# Remodelling a nanobody interface on N-acetylmuramoyl-L-alanine amidase

Target, N-acetylmuramoyl-L-alanine amidase: MKGLIPILDAGHGGMIAGQYQTAGKRSPNWEKGIIYEGMANRWVVNRTIELLDNAKIPYLHASPEFTDIPLWQRVQRSNDWHREQPNQVYLVSSHFNAGGGKGGEIFTSKGETKSDPIATIFYKHMVDGLDDHVMRNDYSDGDPDKEASFKVLVDTNCPAVLIEWAFMDNKNDYNRIWDKSFIEQCAQVQFCAIEELYR

Starting nanobody, numbered sequentially along the chain: QVKLQESGGGLVQPGESLTLSCAVSVRLSDLNSVGWYRQAPGKQREMVASILIGGSINYLDSVKGRFTVSRDNTKNTVKLQMNSLKPEDTAIYYCNAWLVVRNSQYLYWGQGTQVTVSS

The two are predicted to dock like this:
Amino acid sequence: MKGLIPILDAGHGGMIAGQYQTAGKRSPNWEKGIIYEGMANRWVVNRTIELLDNAKIPYLHASPEFTDIPLWQRVQRSNDWHREQPNQVYLVSSHFNAGGGKGGEIFTSKGETKSDPIATIFYKHMVDGLDDHVMRNDYSDGDPDKEASFKVLVDTNCPAVLIEWAFMDNKNDYNRIWDKSFIEQCAQVQFCAIEELYR
Amino acid sequence: QVKLQESGGGLVQPGESLTLSCAVSVRLSDLNSVGWYRQAPGKQREMVASILIGGSINYLDSVKGRFTVSRDNTKNTVKLQMNSLKPEDTAIYYCNAWLVVRNSQYLYWGQGTQVTVSS
């Protein structure tokens, strides 16, 4: 699997002029403040981009805007690249979780077998690179409450993985997300997996 | 700025072979992939074969086992050996190069070479 090009996706929108571009998708308002998921996704993805640029590893980006690009458009951008260059790209989407769990996890689309080897590489780097972080070893492709994030997995024609780095509504994970060293570890994990799939 | 020039097309009988060649104006190691696409009249252009920078090769299912793509990094050429040709293989064949730099992609195409397999 050498020479594959990642399509990066930062879930949801960011902040524009102090205004969060996504309804909901945020942590409780605890003592360190509200985590806005779309901004946390961009902390990880944009740092990953800096690492990729320094290493001269190419990438594509389905959601470079800070507006909340709709899911159908992220899918269409990804599918256009895949149609033009079949079997040469894969999607990796970054998210932060909610719903009372803890730790990190990774999802693939149900039935897409080309996504599983890619997800295995990302998971390996997550286990190795996220210090003292719980890693959920599940095959929860069947979690129906993952809402719109499943659309980018189901409707994307290339291999696709979605990473939930940590739970915004778990107190320990909430504190990790505010810790810049954890965000750096997430970006390093994503970079190392991408490098392994490219080099 | 990347220039691609195909050669080797022609008219053949079913079961015969052709070799297409593509001269590339830059080093092949500077490109993310090189390969061959084809377009039959009234159909969409489709990938036939590609070689990624890391050496992995992709084939269209209907040509797998009959066609072989290869590259020569010293001559900057890409070849498509087409064996056991069928009328369904009749198309204009295009050499393609793909380059991704940061968050930008660049596609380069040759002029095309006609392959006709008589029915």
């Amino acid at each position: 699997m050498k020479g594959l090009i990642p399509i990066l996706d930062a879930g949801h929108g960011g902040m524009i002029a102090g205004q969060y571009q996504t309804a909901g998708k945020r942590s409780p308002n605890w003592e360190k403040g509200i985590i806005y998921e779309g901004m946390a996704n961009r902390w990880v993805v944009n740092r990953t981009i800096e690492l990729l640029d320094n290493a001269k590893i190419p990438y594509l980006h389905a959601s470079p805007e800070f507006t909340d690009i709709p899911l159908w458009q992220r899918v269409q951008r990804s599918n256009d690249w895949h149609r033009e260059q079949p079997n040469q790209v894969y999607l990796v989407s970054s998210h932060f979780n909610a719903g009372g769990g803890k730790g990190g996890e990774i999802f693939t689309s149900k039935g897409e077998t080309k996504s599983d080897p890619i997800a295995t590489i990302f998971y390996k780097h997550m286990v190795d690179g996220l210090d003292d972080h719980v890693m959920r070893n599940d095959y929860s492709d069947g979690d129906p409450d993952k809402e719109a994030s499943f659309k980018v997995l189901v409707d994307t024609n290339c291999p696709a993985v979605l990473i939930e780095w940590a739970f915004m509504d778990n107190k320990n994970d909430y504190n990790r997300i505010w810790d810049k060293s954890f965000i750096e570890q997430c970006a390093q994990v994503q970079f190392c997996a991408i490098e392994e799939l490219y080099r | 700025q990347v220039k691609l020039q195909e050669s080797g097309g022609g008219l053949v009988q079913p079961g015969e072979s052709l070799t297409l060649s593509c001269a590339v104006s830059v080093r092949l190691s500077d490109l993310n992939s090189v390969g061959w696409y084809r377009q039959a009249p009234g159909k969409q252009r489709e990938m036939v074969a590609s070689i990624l920078i890391g050496g992995s090769i992709n084939y269209l299912d209907s040509v797998k086992g009959r066609f072989t793509v290869s590259r020569d990094n010293t001559k900057n050429t890409v070849k498509l050996q087409m064996n056991s040709l069928k009328p369904e293989d009749t198309a204009i064949y295009y050499c393609n190069a793909w380059l991704v730099v940061r968050n930008s992609q660049y596609l380069y195409w040759g002029q095309g070479t006609q392959v006709t397999v008589s029915s």

Every structure and every verdict on binding below is computed, not measured.

## CDR3 beside Tyr59 and Glu84

Trial 1 makes three changes to the starting design, the first incumbent: isoleucine 57 to glutamate in CDR2, and asparagine 103 to serine and glutamine 105 to arginine in CDR3. Together they are predicted to bind more tightly, and all three are carried forward. Gln105 packs on the target's Trp81 and hydrogen-bonds to its Glu84; Arg105 instead packs on Glu84 and forms a salt bridge with it. Ser103 still packs on the target's Tyr59 but loses a hydrogen bond to the backbone of His61. Residue 57 has no steady contact before or after. The opposite charges of Arg105 and Glu84 plausibly help, though the trial does not isolate them.

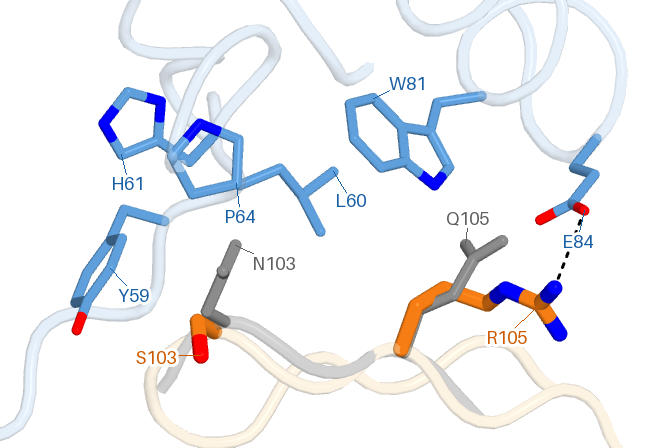
Glutamine 105 to arginine and asparagine 103 to serine, old side chains gray and new ones orange, near target residues Tyr59, Trp81 and Glu84 in blue. In every panel, a dashed line is a polar contact in that particular model; a bond that most other predictions lack is treated as absent in the text.

## CDR1, and the arginine facing Asp53

Trial 2 changes two neighbours in CDR1, asparagine 32 to leucine and serine 33 to leucine. The pair is expected to hurt badly, and the incumbent stays. In the incumbent, Asn32 packs on the target's Ile5 and its backbone hydrogen-bonds to Gln88, while Ser33 hydrogen-bonds to Gln85 and Gln88. With both leucines, the model no longer places the binder dependably. A likely reason is that leucine's side chain cannot replace the hydrogen bonds of Ser33.

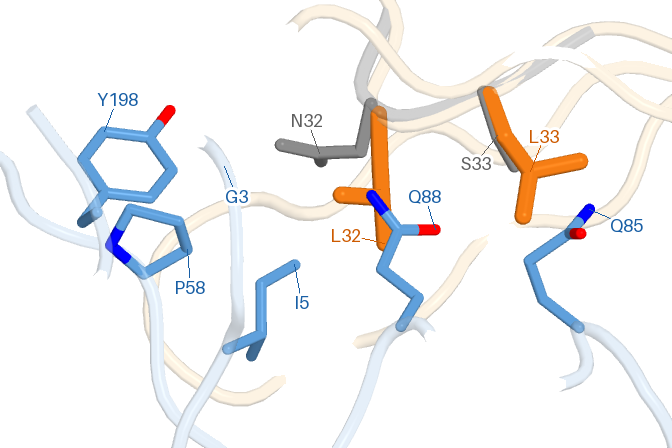
Asparagine 32 to leucine and serine 33 to leucine, laid onto the earlier design's pose, near target residues Ile5, Gln85, Gln88 and Tyr198.

Trial 3 combines serine 33 to arginine in CDR1 with arginine 102 to glutamate and arginine 105 to phenylalanine in CDR3. The modelled interaction gets much weaker, so none of these is kept. In the incumbent, Arg102 forms a salt bridge with the target's Asp53 and Arg105 forms one with Glu84. The variant yields no trustworthy placement, perhaps because Glu102 would bring a negative charge towards Asp53 while Phe105 has none to offer Glu84.

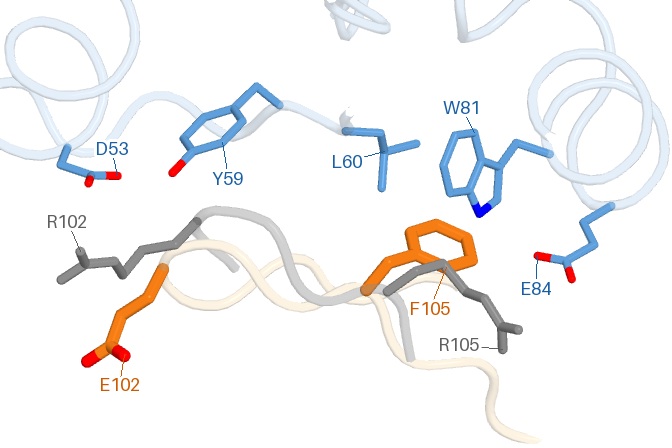
Arginine 105 to phenylalanine and arginine 102 to glutamate, laid onto the earlier design's pose, near target residues Asp53, Tyr59, Trp81 and Glu84.

Trial 4 changes leucine 52 to tyrosine and glycine 54 to proline in CDR2, and valine 100 to asparagine and arginine 102 to phenylalanine in CDR3. This set, too, is predicted to bind far more weakly, and the incumbent is unchanged. Leu52 packs on the target's Gln85 and Gln88, Gly54 only grazes Lys2, and Val100 lies against Ile5, Pro58 and Leu60. The modelled complex loses its definition with all four in place. Asn100 probably suits that nonpolar patch poorly, and Phe102 cannot pair with Asp53, but the four effects cannot be separated.

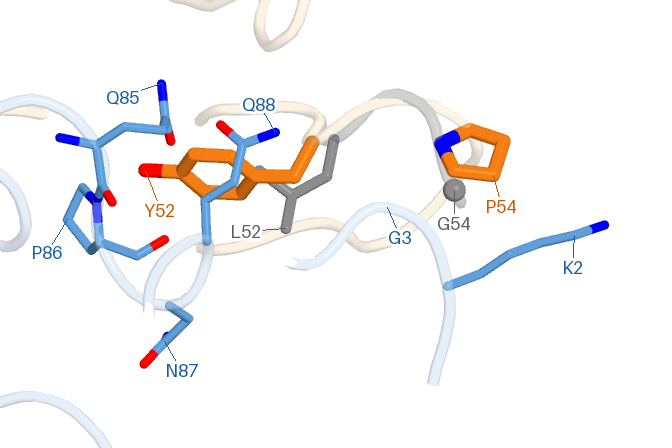
Leucine 52 to tyrosine and glycine 54 to proline, laid onto the earlier design's pose, near target residues Lys2, Gly3, Gln85 and Gln88.

Trial 5 changes asparagine 32 to phenylalanine and serine 33 to glutamine in CDR1, with arginine 102 to valine in CDR3. The combination is expected to hurt severely, and the incumbent stands. Arg102 packs on the target's Asp53, forms a salt bridge with it, and shares a backbone-to-backbone hydrogen bond with Tyr59. Uncharged Val102 cannot make that salt bridge, which may contribute to the uncertain placement of the variant. The CDR1 changes may matter as well.

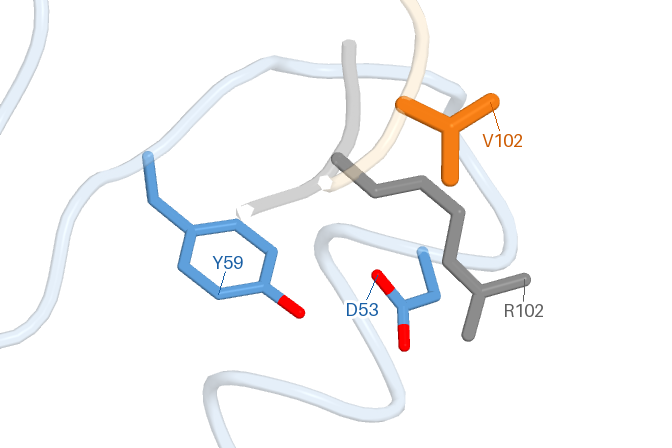
Arginine 102 to valine, laid onto the earlier design's pose, near target residues Asp53 and Tyr59.

## Aromatic residues near Gln85 and Asn87

Trial 6 changes asparagine 58 to tyrosine in CDR2 and tryptophan 98 to phenylalanine in CDR3. The modelled interaction gets stronger, and both changes join the incumbent. Tyr58 keeps the packing on the target's Asn87 but gives up hydrogen bonds to Asn87 and to the backbone of Pro86. Phe98 packs only on Gln85 and Gln88, where Trp98 also reached Ile5, Leu60, Glu84 and Val89. Elsewhere, Asn32 gains a hydrogen bond to Tyr198 and Leu52 packs on Gly3. These listed contacts do not clearly account for the gain.

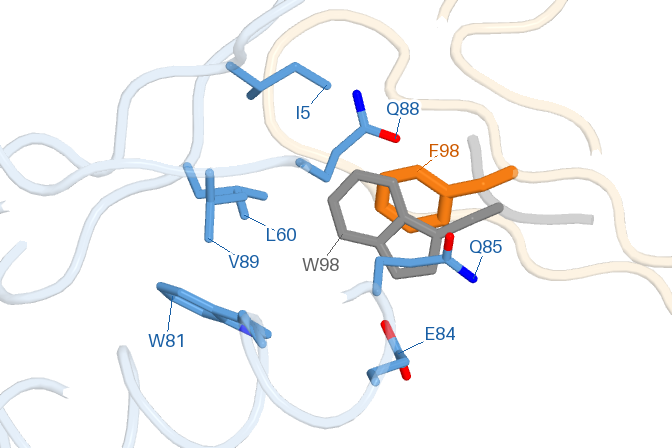
Tryptophan 98 to phenylalanine, near target residues Ile5, Glu84, Gln85 and Gln88.

Trial 7 changes isoleucine 53 to leucine and tyrosine 58 to glutamine in CDR2, and arginine 105 to tryptophan in CDR3. It is predicted to bind far more weakly, leaving the incumbent in place. Leu53 still packs on the target's Tyr198, and Gln58 even adds hydrogen bonds to Asn87 and the backbone of Pro86. Trp105 packs more widely but replaces the salt bridge to Glu84 with a hydrogen bond. Losing that charge pairing may hurt, yet the contacts do not explain so large a drop.

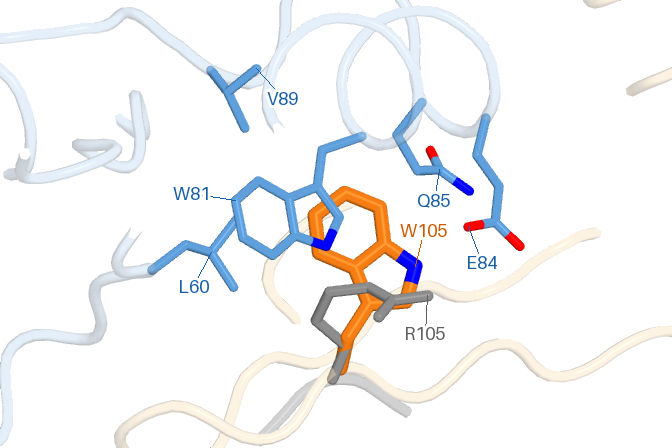
Arginine 105 to tryptophan, near target residues Leu60, Trp81, Glu84 and Gln85.

Trial 8 spreads four changes across the loops: serine 33 to asparagine, serine 56 to proline, arginine 102 to histidine and leucine 107 to phenylalanine. They are expected to hurt, though less drastically than the previous set, and are dropped. Asn33 keeps the hydrogen bonds to the target's Gln85 and Gln88, Pro56 packs on Lys2, and Phe107 matches Leu107 in packing on Glu84 and Gln85. His102 hydrogen-bonds to Asp53 where Arg102 formed a salt bridge. That weaker charge pairing is one plausible cause among four changes.

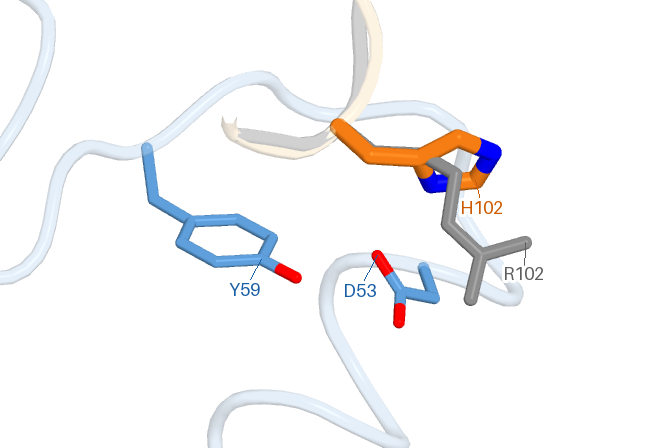
Arginine 102 to histidine, near target residues Asp53 and Tyr59.

Trial 9 makes two changes in CDR3, phenylalanine 98 to glycine and arginine 102 to asparagine. The modelled interaction gets weaker, and the incumbent remains. Phe98's packing on the target's Gln85 and Gln88 disappears, as do all of Arg102's contacts with Asp53 and Tyr59. New hydrogen bonds from Arg105 to Gln88 and the backbone of Trp81 do not make up for this in the prediction. Glycine has no side chain to pack and asparagine no charge for Asp53, which fits the result.

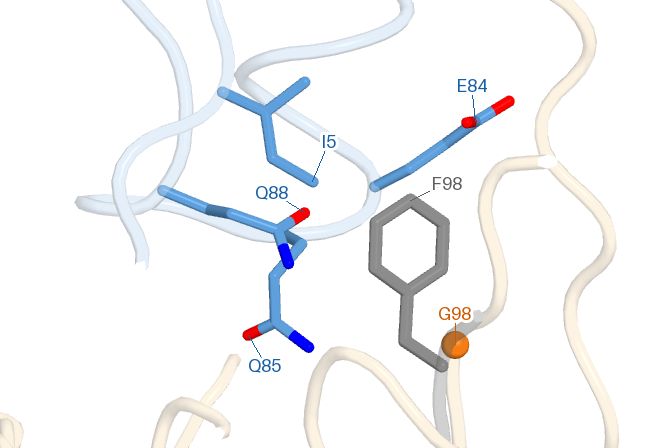
Phenylalanine 98 to glycine, near target residues Ile5, Glu84, Gln85 and Gln88.

## Across CDR2 and CDR3, from Lys2 to Tyr198

Trial 10 changes isoleucine 53 to asparagine and serine 56 to lysine in CDR2, and serine 103 to leucine and leucine 107 to glutamate in CDR3. A much weaker interaction is predicted, so the incumbent holds. Ile53 packs on the target's Tyr198, Ser56 scarcely reaches Met1 and Lys2, Ser103 packs on Tyr59, and Leu107 packs on Glu84 and Gln85. No reliable arrangement emerges for the variant. Lys56 near Lys2 and Glu107 near Glu84 would pair like charges, a probable handicap.

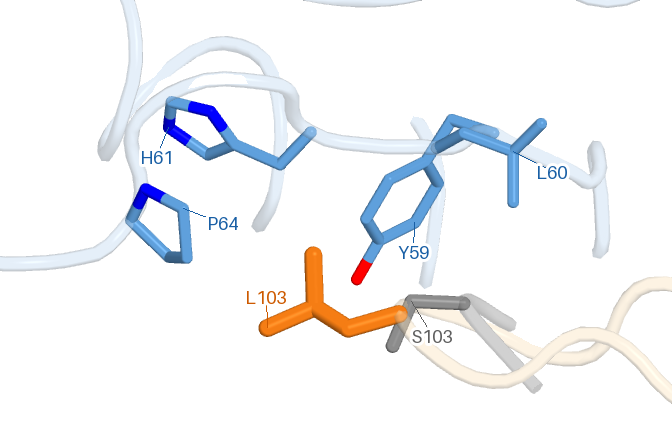
Serine 103 to leucine, near target residues Tyr59, Leu60, His61 and Pro64.

Trial 11 changes serine 33 to threonine, tyrosine 58 to asparagine, valine 100 to tyrosine and serine 103 to isoleucine. The set is predicted to bind far more weakly, and nothing is carried forward. Several local contacts grow: Tyr100 adds packing on the target's Leu60 and Gln88 and a hydrogen bond to Gln88, and Asn58 hydrogen-bonds to Asn87. Yet Asn32 no longer packs on Ile5, Leu52 on Gly3, or Ile53 on Tyr198. The bulk of Tyr100 may disturb these neighbours, but the trial cannot confirm it.

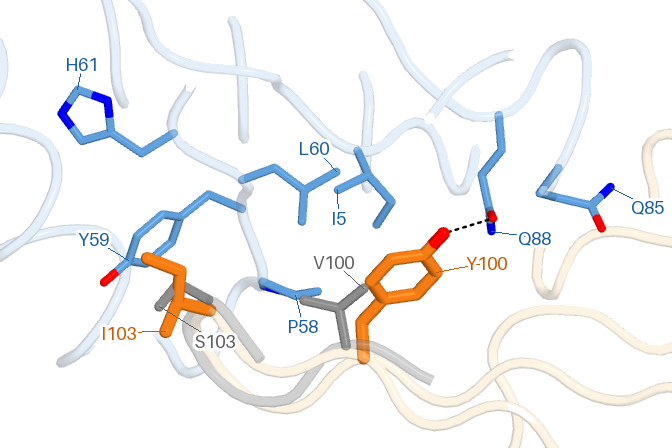
Valine 100 to tyrosine and serine 103 to isoleucine, near target residues Ile5, Pro58, Tyr59 and Gln88.

Trial 12 changes asparagine 32 to aspartate, isoleucine 53 to tryptophan, valine 100 to methionine and arginine 102 to tyrosine. It is expected to hurt greatly, and the incumbent survives. Asn32 packs on the target's Ile5 and hydrogen-bonds to Tyr198, Ile53 packs on Tyr198, and Val100 packs on Ile5 and Pro58. The model offers no convincing placement once all four change. Tyr102 lacks the positive charge that Arg102 presents to Asp53, a likely part of the loss.

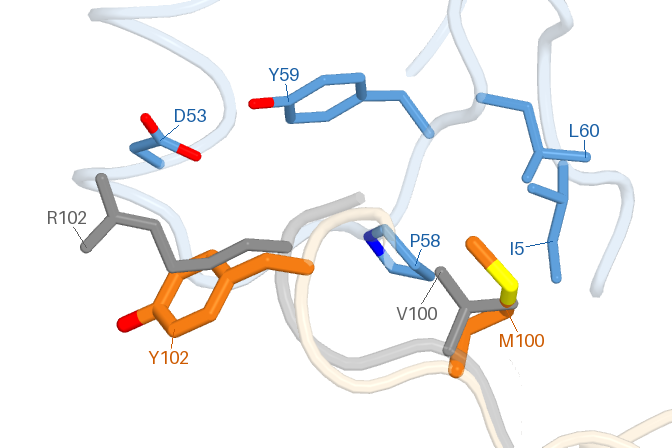
Valine 100 to methionine and arginine 102 to tyrosine, near target residues Ile5, Asp53, Pro58 and Tyr59.

Trial 13 changes serine 33 to glutamate, isoleucine 53 to asparagine, asparagine 96 to phenylalanine and phenylalanine 98 to tyrosine. The modelled interaction gets far weaker, and the incumbent stays. The binder also settles in a different pose: Glu33 hydrogen-bonds to the target's Tyr198, Asn53 has no steady contact, Phe96 hardly meets Tyr198, and Tyr98 packs on Pro58. Phe96 cannot keep Asn96's side-chain hydrogen bond to Gln85, which may help to unseat the original pose.

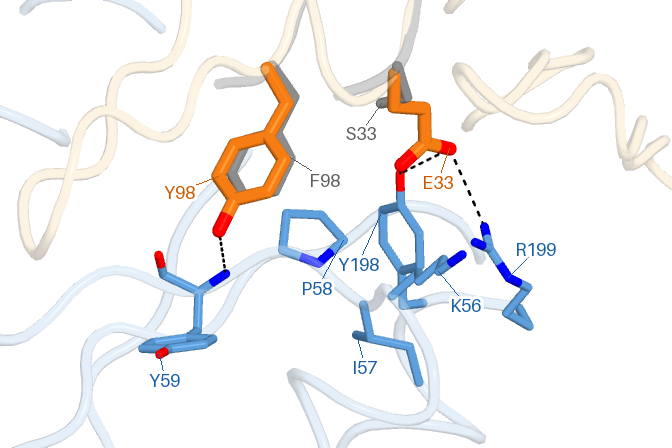
Phenylalanine 98 to tyrosine and serine 33 to glutamate, with the old binder laid onto the new pose, near target residues Pro58, Tyr59 and Tyr198.

## The Lys2 edge and the tip of CDR3

Trial 14 changes serine 56 to aspartate in CDR2, and asparagine 96 to histidine, serine 103 to glycine and serine 104 to lysine in CDR3. The four together are predicted to bind more tightly and become part of the incumbent. Asp56 hydrogen-bonds to the backbone of the target's Lys2, and His96 keeps the hydrogen bond to Gln85 while adding packing on it. Gly103 trades packing on Tyr59 for a backbone-to-backbone hydrogen bond, and Lys104 touches nothing steadily. Some hydrogen bonds are lost, including those of Ser33 and Tyr37 to Gln85. Asp56's negative charge near Lys2 may favor binding, but no single change can be credited.

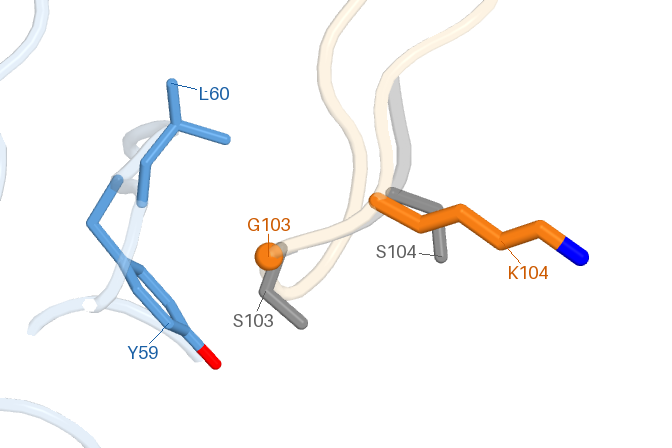
Serine 103 to glycine and serine 104 to lysine, near target residues Tyr59 and Leu60.

Trial 15 changes leucine 52 to tyrosine, aspartate 56 to proline, arginine 105 to serine and leucine 107 to tryptophan. It is expected to hurt badly, and the incumbent is retained. Tyr52 packs on the target's Asn87 and Gln88 and hydrogen-bonds to their backbones, and Trp107 adds packing on Trp81. Against that, Pro56 loses the hydrogen bond to Lys2, and Ser105 hydrogen-bonds to Trp81 but has no salt bridge to Glu84. Losing the charge at 105 is a plausible contributor.

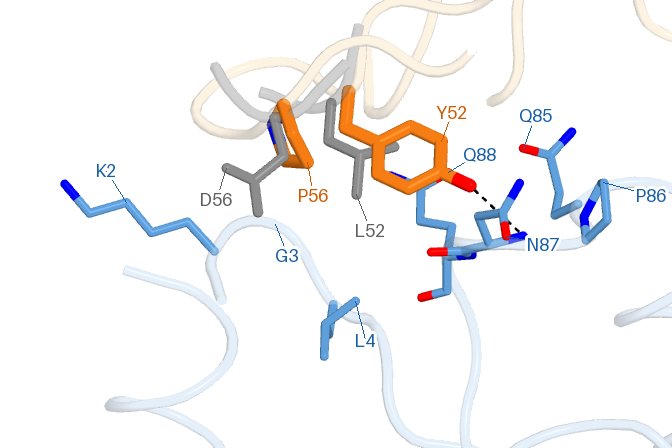
Leucine 52 to tyrosine and aspartate 56 to proline, near target residues Lys2, Gly3, Asn87 and Gln88.

The design from trial 14 is the overall best, and is predicted to bind far more tightly than the starting design.

Final design: QVKLQESGGGLVQPGESLTLSCAVSVRLSDLNSVGWYRQAPGKQREMVASILIGGDEYYLDSVKGRFTVSRDNTKNTVKLQMNSLKPEDTAIYYCHAFLVVRGKRYLYWGQGTQVTVSS

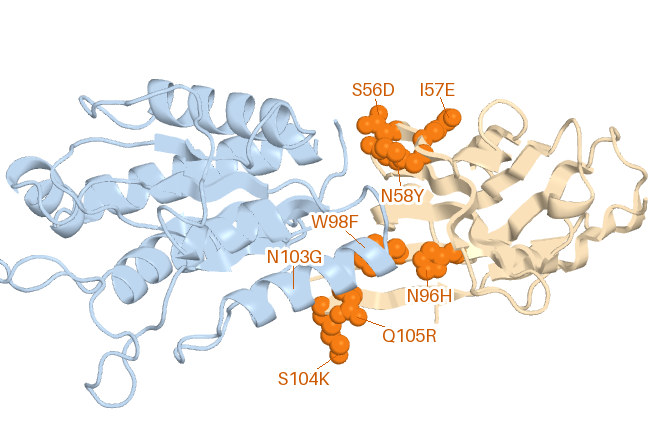
The whole final complex, target pale blue and binder pale orange, with the side chains that differ from the start as orange spheres.

## What this target wants from a binder

The predictions favor positive charge at two CDR3 positions. Arg105 pairs with the target's Glu84, and phenylalanine, tryptophan and serine there all belong to weaker sets. Arg102 faces Asp53, and none of its six replacements, histidine included, appears in an improved design.

Between these acidic sites, the target's Ile5, Pro58 and Leu60 suit a compact nonpolar residue, Val100; asparagine, tyrosine and methionine all come with losses. Ile53 against Tyr198 and Leu107 beside Glu84 are likewise best left alone on this evidence. At 98, phenylalanine arrives with a gain, while glycine and tyrosine arrive with losses.

Near Gln85 and Gln88, the predictions favor small, polar Ser33 beside Asn32, and histidine at 96. Even asparagine or threonine at 33 accompanies a loss, so polarity alone is not enough. Aspartate at 56 looks suited to the Lys2 edge, where lysine and proline do not. Tyrosine at 58 and glycine at 103 belong to improved sets, but their own contributions remain unproven.

What to avoid is removing or reversing the arginine charges, placing like charges together, and trusting added contacts by themselves: several variants gain packing or hydrogen bonds and are still predicted to bind more weakly. Because every trial combines changes, these preferences are best read as strong hints, not isolated effects.